# Side-chain changes in an antibody Fv against a Synechococcus UPF0033 protein

Our target was a UPF0033 domain-containing protein from Synechococcus.

Target sequence: MDNTIGLDLRGVPCPLNAIRCQLALEKLAVGEGLRVKLDCGEPLESVVNQFLAAGQQVDVEASSAQEATVLITRLSP

Starting antibody Fv, with heavy and light chains each numbered sequentially: VH: EVQLVQSGAEVKKPGSSVKVSCKASGGTSDIYSISWVRQAPGQGLEWMGVILPNHKLKNYAQKFQGRVTITADESTSTAYMELSSLRSEDTAVYYCARSANKRLPNIRMDYWGQGTLVTVSS VL: NFMLTQPHSVSESPGKTVTISCTRSSGGIGRVGVQWYQQRPGSAPTTVIYDDNKRPSGVPDRFSGSIDSSSNSASLTISGLKTEDEADYYCQSSESSTFYAVFGGGTKLTVL

Predicted structure:
Amino acid sequence: MDNTIGLDLRGVPCPLNAIRCQLALEKLAVGEGLRVKLDCGEPLESVVNQFLAAGQQVDVEASSAQEATVLITRLSP
Amino acid sequence: EVQLVQSGAEVKKPGSSVKVSCKASGGTSDIYSISWVRQAPGQGLEWMGVILPNHKLKNYAQKFQGRVTITADESTSTAYMELSSLRSEDTAVYYCARSANKRLPNIRMDYWGQGTLVTVSS
Amino acid sequence: NFMLTQPHSVSESPGKTVTISCTRSSGGIGRVGVQWYQQRPGSAPTTVIYDDNKRPSGVPDRFSGSIDSSSNSASLTISGLKTEDEADYYCQSSESSTFYAVFGGGTKLTVL
Repeated sequence: MDNTIGLDLRGVPCPLNAIRCQLALEKLAVGEGLRVKLDCGEPLESVVNQFLAAGQQVDVEASSAQEATVLITRLSP
Repeated sequence: EVQLVQSGAEVKKPGSSVKVSCKASGGTSDIYSISWVRQAPGQGLEWMGVILPNHKLKNYAQKFQGRVTITADESTSTAYMELSSLRSEDTAVYYCARSANKRLPNIRMDYWGQGTLVTVSS
Repeated sequence: NFMLTQPHSVSESPGKTVTISCTRSSGGIGRVGVQWYQQRPGSAPTTVIYDDNKRPSGVPDRFSGSIDSSSNSASLTISGLKTEDEADYYCQSSESSTFYAVFGGGTKLTVL
């Protein structure tokens, strides 16, 4: 079973995209994941850097010139 | 098996720039991270920076910030490292290294290029 | 940033076992992953251990990696030493809060 919530934030500007990721992640238990579609560039960089700095695990599962999919896993505090 | 082939040796004058290429071939379907590492004569390995997919997600070692640019062309499976304002202490072998590992922040270097000697002399 | 500290050199006889240490100055050694690279003179590095203790295909099982949380160190162990193992060995890991890699200073292994 994959306890992963999906979120499509393509077309959503910074900082709203990062805020929505954070709100979604706060609803998850430790070990659960949030899979997010993001525009490449600043949206991708901002979200990746924010959640790495917060101590979460970030996997970049797919990317292209225009968009990427990242999996953010909530780690034990 | 993934193979990384780098461009040939270069001799440069101080103050100039060099751009080294790194082409991937063989059994890779995903290029995920590409790091550049250098080694001055008789010295250890020194990480310079990394690029992740989409050419806009990258980071550089503080020592090289402002002088190094790492880019990639996914259509040709080729990465590039450009180092500007060259000095004699930039004389080194420059390696590219690649990983399919997608789990940040772990930067792995699973496959290595053969190295490119860059000599900076007057 | 953190530092990874390795002994400058180690030596041991063929057939014996050697252990090369790699101590991390700050942050937990095993939290992100430790890699080990072998570099023979005049050659590019090759990966012998990744993610603390995993071997790439083609690397003999006499190479092993381990983590010791109490000393905040990683170790590369080479058993059944062969003269071909004579090389420089580098440990490497990453920052936990950003994607930034750090190498140890390297260890010259001499097989006498």

Every structure here was computed, and every verdict on binding is a prediction from those models rather than a measurement.

## Round 1: heavy R103Y

We began in CDR-H3 with heavy R103Y, which was predicted to bind more weakly than the starting design, our first reference. A flexible, positively charged side chain gave way to a neutral aromatic one. Neither version could be placed reliably on the target, so no particular contact could be blamed.

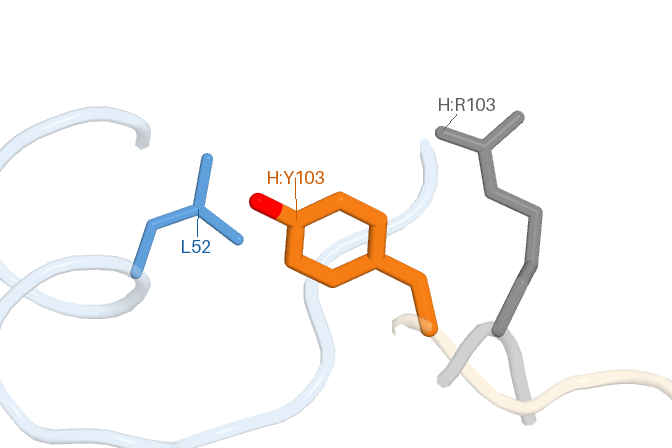
Heavy R103Y near target L52, with the old binder laid onto the new pose; in the close-ups, the old side chain is gray, the new one orange and target residues blue. The close-ups each come from a single predicted structure, whose polar contacts are dashed; the description keeps to bonds found in a majority of the models.

## Round 2: heavy L57Y

Over in CDR-H2, heavy L57Y was predicted to diminish binding. Tyrosine needs more room than leucine and adds a polar hydroxyl. With the docking uncertain both before and after, we could not tell whether either property mattered.

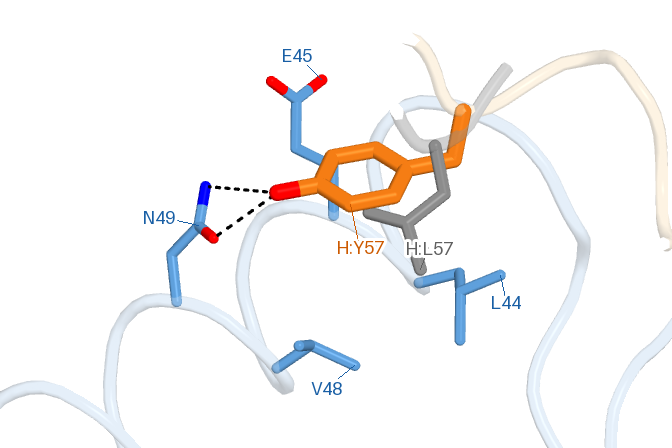
Heavy L57Y with target L44, E45, V48 and N49.

## Round 3: heavy L104T

Heavy L104T, back in CDR-H3, was predicted to bind more weakly than the reference. Threonine is shorter and more polar than leucine, so lost hydrophobic surface was one possible cause. That was an inference from chemistry alone, since the complex remained poorly defined.

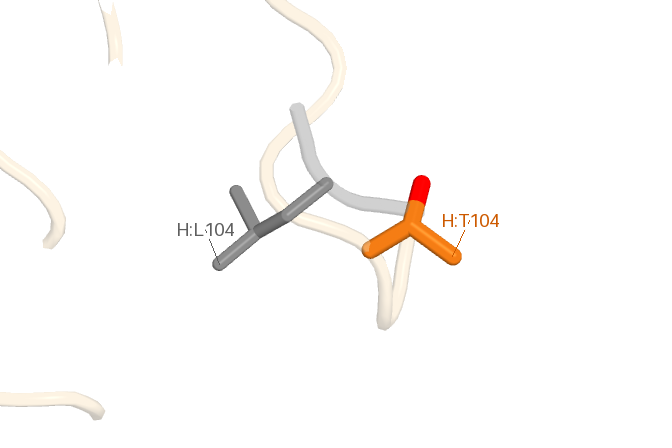
Heavy L104T, with the old binder laid onto the new pose and no target residue near enough to draw.

## Round 4: heavy L104V

At the same position, heavy L104V was also predicted to diminish binding, again without a trustworthy pose. Notice that valine is hydrophobic, yet shares threonine's short, beta-branched shape. Together, the two changes suggested that leucine's reach or shape mattered beyond its being nonpolar.

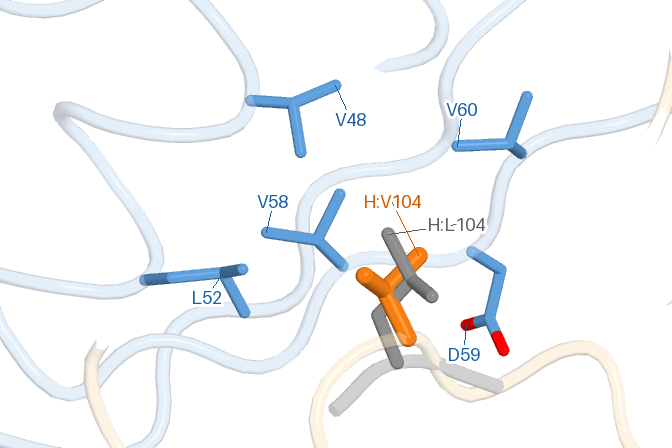
Heavy L104V with target V48, L52, V58, D59 and V60.

## Round 5: heavy P105I

One residue along, heavy P105I was predicted to bind more weakly. Isoleucine released the backbone from proline's ring and offered a larger hydrocarbon side chain, apparently to no benefit. The models were too uncertain to say why.

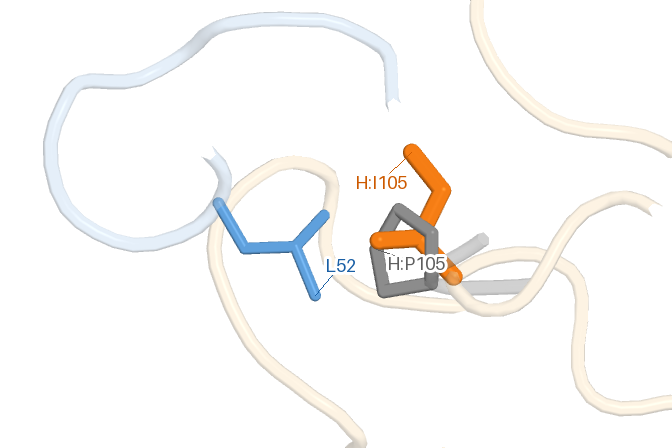
Heavy P105I beside target L52.

## Round 6: heavy N54Y

Heavy N54Y, in CDR-H2, was predicted to leave binding about the same. Unlike the reference, this variant had a pose we could interpret, but the tyrosine only grazed target A62, S64 and A65, where a strand runs into a loop. The starting design remained the reference.

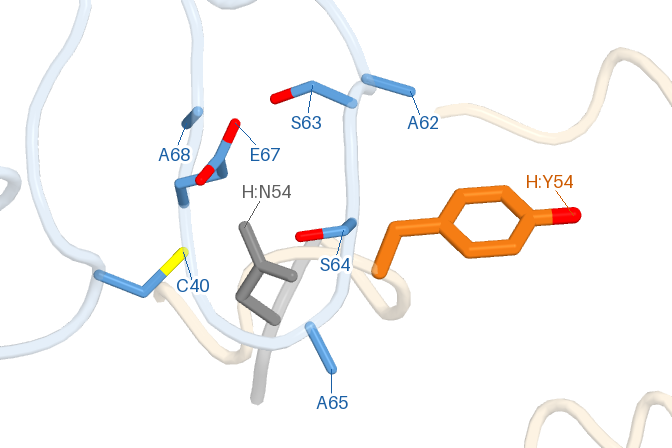
Heavy N54Y with nearby target residues, including A62, S63, S64 and A65.

## Round 7: heavy H55V

Next door, heavy H55V was predicted to bind far more tightly. With histidine, the Fv had no dependable placement; with valine it had one, and the new side chain rested against target L44, on a helix. A small hydrophobic group plausibly suited that leucine better than a larger, polar imidazole did. We carried heavy H55V forward in the new reference.

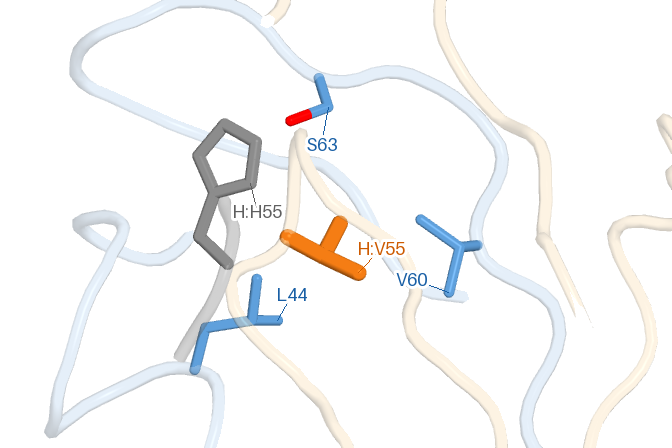
Heavy H55V with target L44, V60 and S63, the old binder laid onto the new pose.

## Round 8: light S97N

In CDR-L3, light S97N was predicted to make little difference to binding. The serine's backbone had been hydrogen-bonded to the backbone of target A53, whereas asparagine merely brushed target L52 and A53. You might expect that loss to carry a cost, but this bond seemed dispensable. The reference kept its serine.

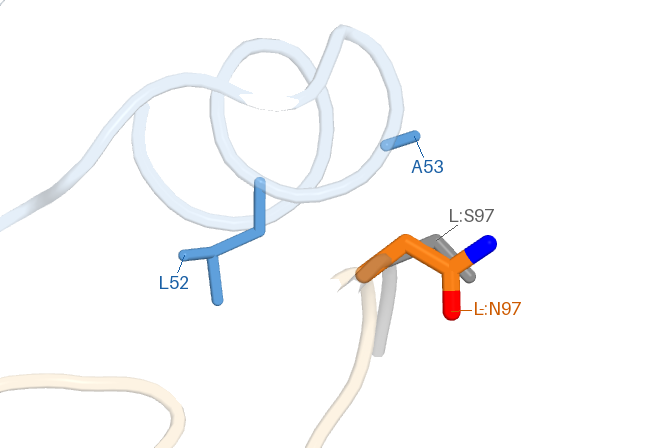
Light S97N with target L52 and A53.

## Round 9: light R31W

Light R31W, in CDR-L1, was predicted to diminish binding. Arginine had made only glancing contact with target S76, and tryptophan found no consistent partner. Removing a charge or exposing a large ring may have hurt, but such sparse contacts did not really explain the result.

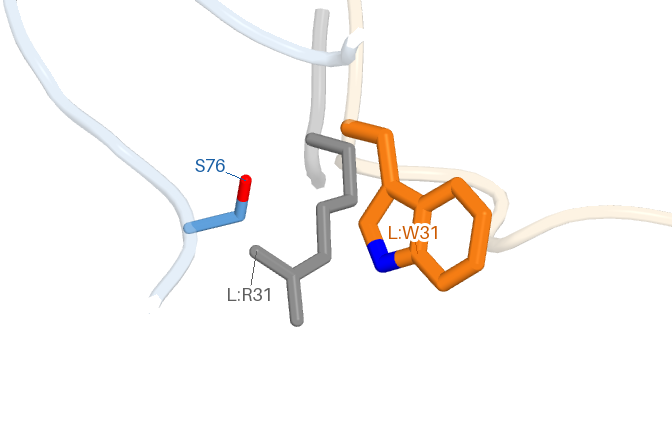
Light R31W with target S76.

## Round 10: heavy R103P

With heavy R103P, the Fv was predicted to bind far more weakly. In the reference, arginine lay against target Q57 and D59, on a strand, and formed a salt bridge with that aspartate. With proline, the complex no longer had a reliable arrangement. Proline cannot pair with a carboxylate, and its constrained backbone may also have distorted CDR-H3.

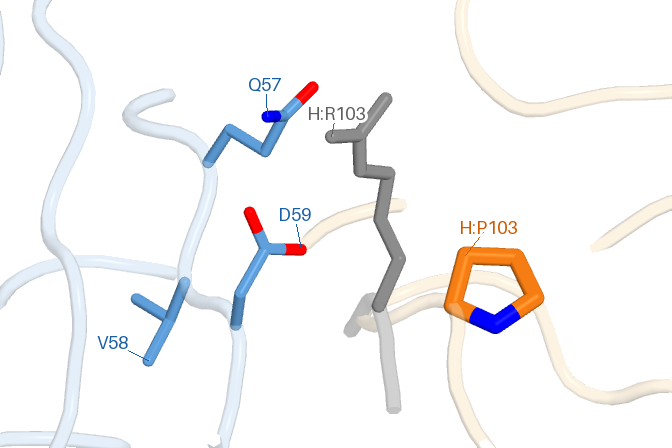
Heavy R103P with target Q57, V58 and D59, the variant laid onto the earlier design's pose.

## Round 11: light S96K

Light S96K was predicted to bind about as tightly as the reference, and was not kept. Serine had skimmed target L52, and lysine skimmed target L52 and G55, so both stayed at the margin of the interface. Elsewhere, a backbone hydrogen bond between heavy N54 and target S63 disappeared without an evident net penalty.

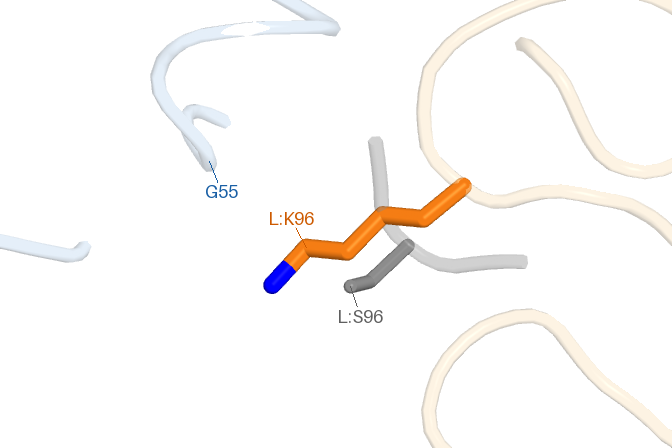
Light S96K beside target G55.

## Round 12: heavy R103Y

Heavy R103Y came up again, now on the reference carrying heavy H55V, and was predicted to diminish binding sharply. This time we could see what was given up: arginine's packing against target Q57 and D59, and its salt bridge to the latter. The tyrosine variant could not be docked convincingly. Since tyrosine lacks proline's backbone constraint, the result pointed toward the arginine side chain itself.

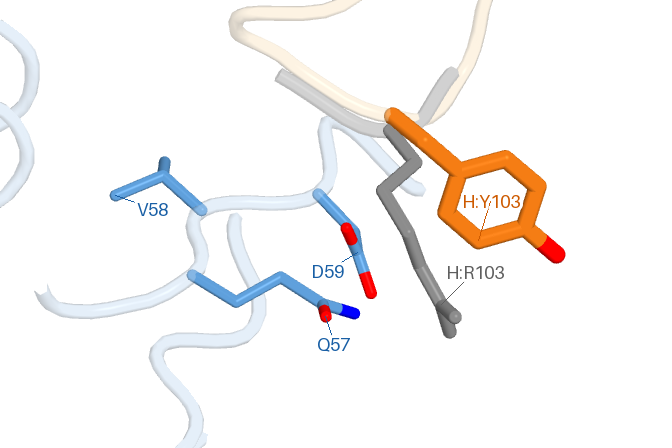
Heavy R103Y with target Q57, V58 and D59.

## Round 13: heavy R103K

Heavy R103K was predicted to bind more weakly, though the drop was smaller than with proline or tyrosine on this reference. Lysine kept the positive charge, yet made only light contact with target Q57, V58 and D59, and the salt bridge was gone. Charge therefore seemed to be only part of the requirement. Arginine's longer reach and flat guanidinium group probably fitted this strand better.

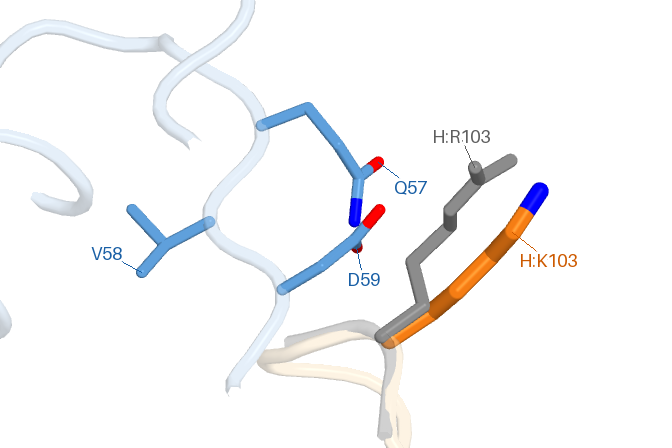
Heavy R103K with target Q57, V58 and D59.

## Round 14: heavy K102V

Predicted binding was essentially unchanged by heavy K102V. Valine, like lysine, sat against target V60 and shared a main-chain hydrogen bond with it, an interaction that needs no charge. Elsewhere, heavy L104 lost its packing against target V58 and V60, and the backbone hydrogen bond between heavy N54 and target S63 vanished. Why those losses cost so little was unclear. Lysine stayed in the reference.

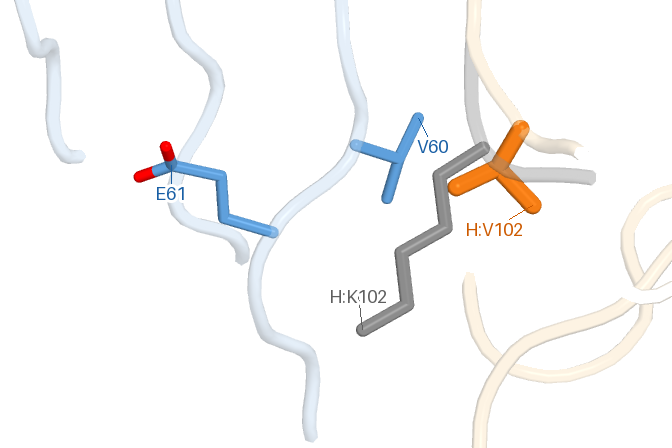
Heavy K102V with target V60 and E61.

## Round 15: light F99M

Light F99M, in CDR-L3, was predicted to boost binding. Phenylalanine had made no sustained contact with the target, while methionine just reached target L52. Its flexible chain may have fitted more easily beside that leucine, but so faint a contact was a thin explanation, especially as the backbone hydrogen bond between heavy N54 and target S63 was lost. The reference now became heavy H55V with light F99M.

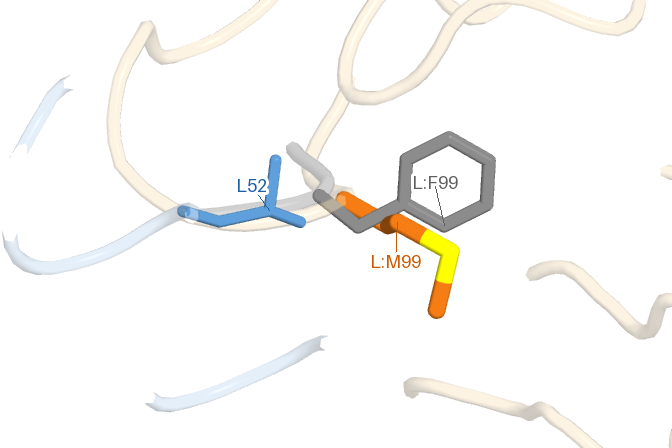
Light F99M beside target L52.

## Round 16: heavy L57Y

On this reference, heavy L57Y was predicted to bind far more weakly. Leucine had nestled against target L44, E45 and V48, along one face of the helix. Tyrosine gave up that packing and made a hydrogen bond to target N49 instead. The polar contact was apparently poor compensation for a close, largely hydrophobic fit, a reading consistent with round 2.

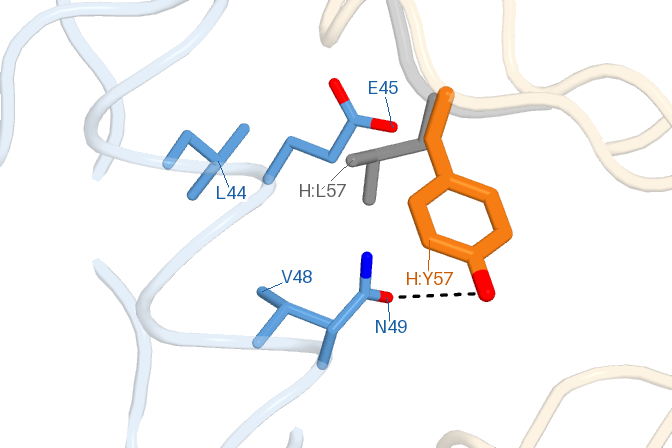
Heavy L57Y with target L44, E45, V48 and N49.

## Round 17: heavy P105Q

Heavy P105Q was predicted to boost binding, and it joined the reference. Proline had leaned on target L52. Glutamine kept that contact, added packing against target Q57, and hydrogen-bonded to the backbone of target Q56 and V58. Its neighbor, heavy L104, also gained packing against target V48.

Recall that isoleucine here had been predicted to diminish binding, albeit on a different reference. The benefit thus seemed to come from an amide able to reach the target's backbone, more than from simply removing proline.

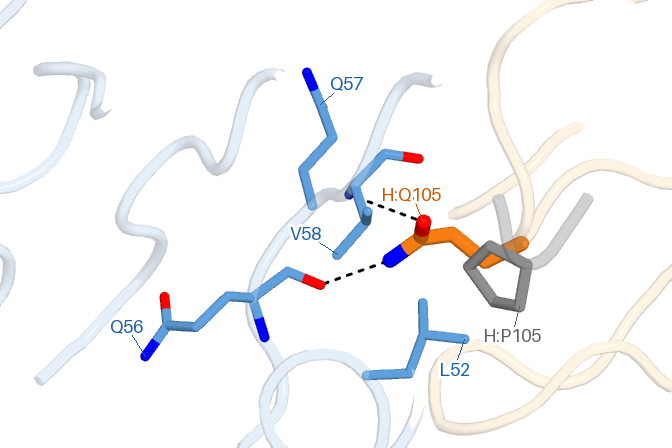
Heavy P105Q with target L52, Q56, Q57 and V58.

## The final design

The top-ranked variant combined heavy H55V/P105Q with light F99M. It was predicted to bind far more tightly than the starting design, and its interface was modeled with confidence.

Final sequence: VH: EVQLVQSGAEVKKPGSSVKVSCKASGGTSDIYSISWVRQAPGQGLEWMGVILPNVKLKNYAQKFQGRVTITADESTSTAYMELSSLRSEDTAVYYCARSANKRLQNIRMDYWGQGTLVTVSS VL: NFMLTQPHSVSESPGKTVTISCTRSSGGIGRVGVQWYQQRPGSAPTTVIYDDNKRPSGVPDRFSGSIDSSSNSASLTISGLKTEDEADYYCQSSESSTMYAVFGGGTKLTVL

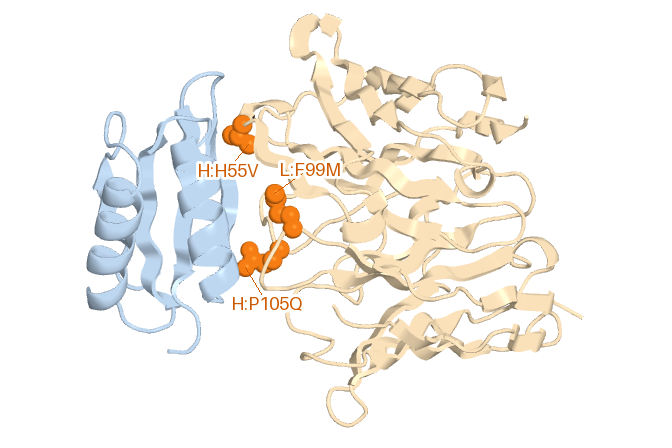
The whole final complex, with the target pale blue, the binder pale orange and the side chains that differ from the start as orange spheres.

## What this target wanted from a binder

So what should you take away? The predictions favored a binder that covered the target's helix and the neighboring strand, mainly through the heavy chain. On the helix, they favored modestly sized aliphatic side chains in CDR-H2: heavy V55 against target L44, also reaching the strand at target S63, and heavy L57 against target L44, E45 and V48.

Along the strand, they favored a CDR-H3 that paired backbone with backbone, heavy K102 with target V60 and heavy L104 with target V58. Heavy position 102 accepted lysine or valine, but heavy 103 did best as arginine, salt-bridged to target D59. Leucine at heavy 104 spanned helix and strand, contacting target V48, L52, V58 and V60, while glutamine at heavy 105 supplied an amide for the target's backbone. From CDR-H1, heavy I31 covered target V60, A62 and S63, though it was never varied.

The light chain made fewer contacts. Light S97 bonded to the backbone of target A53, yet light positions 96 and 97 each tolerated the change tried. Methionine was favored over phenylalanine at light 99, and arginine over tryptophan at light 31, for reasons the contacts left open.

Finally, the predictions argued against histidine at heavy 55, tyrosine at heavy 57, short beta-branched residues at heavy 104 and isoleucine at heavy 105. They also disfavored every replacement tried for heavy R103, even the one that kept its charge.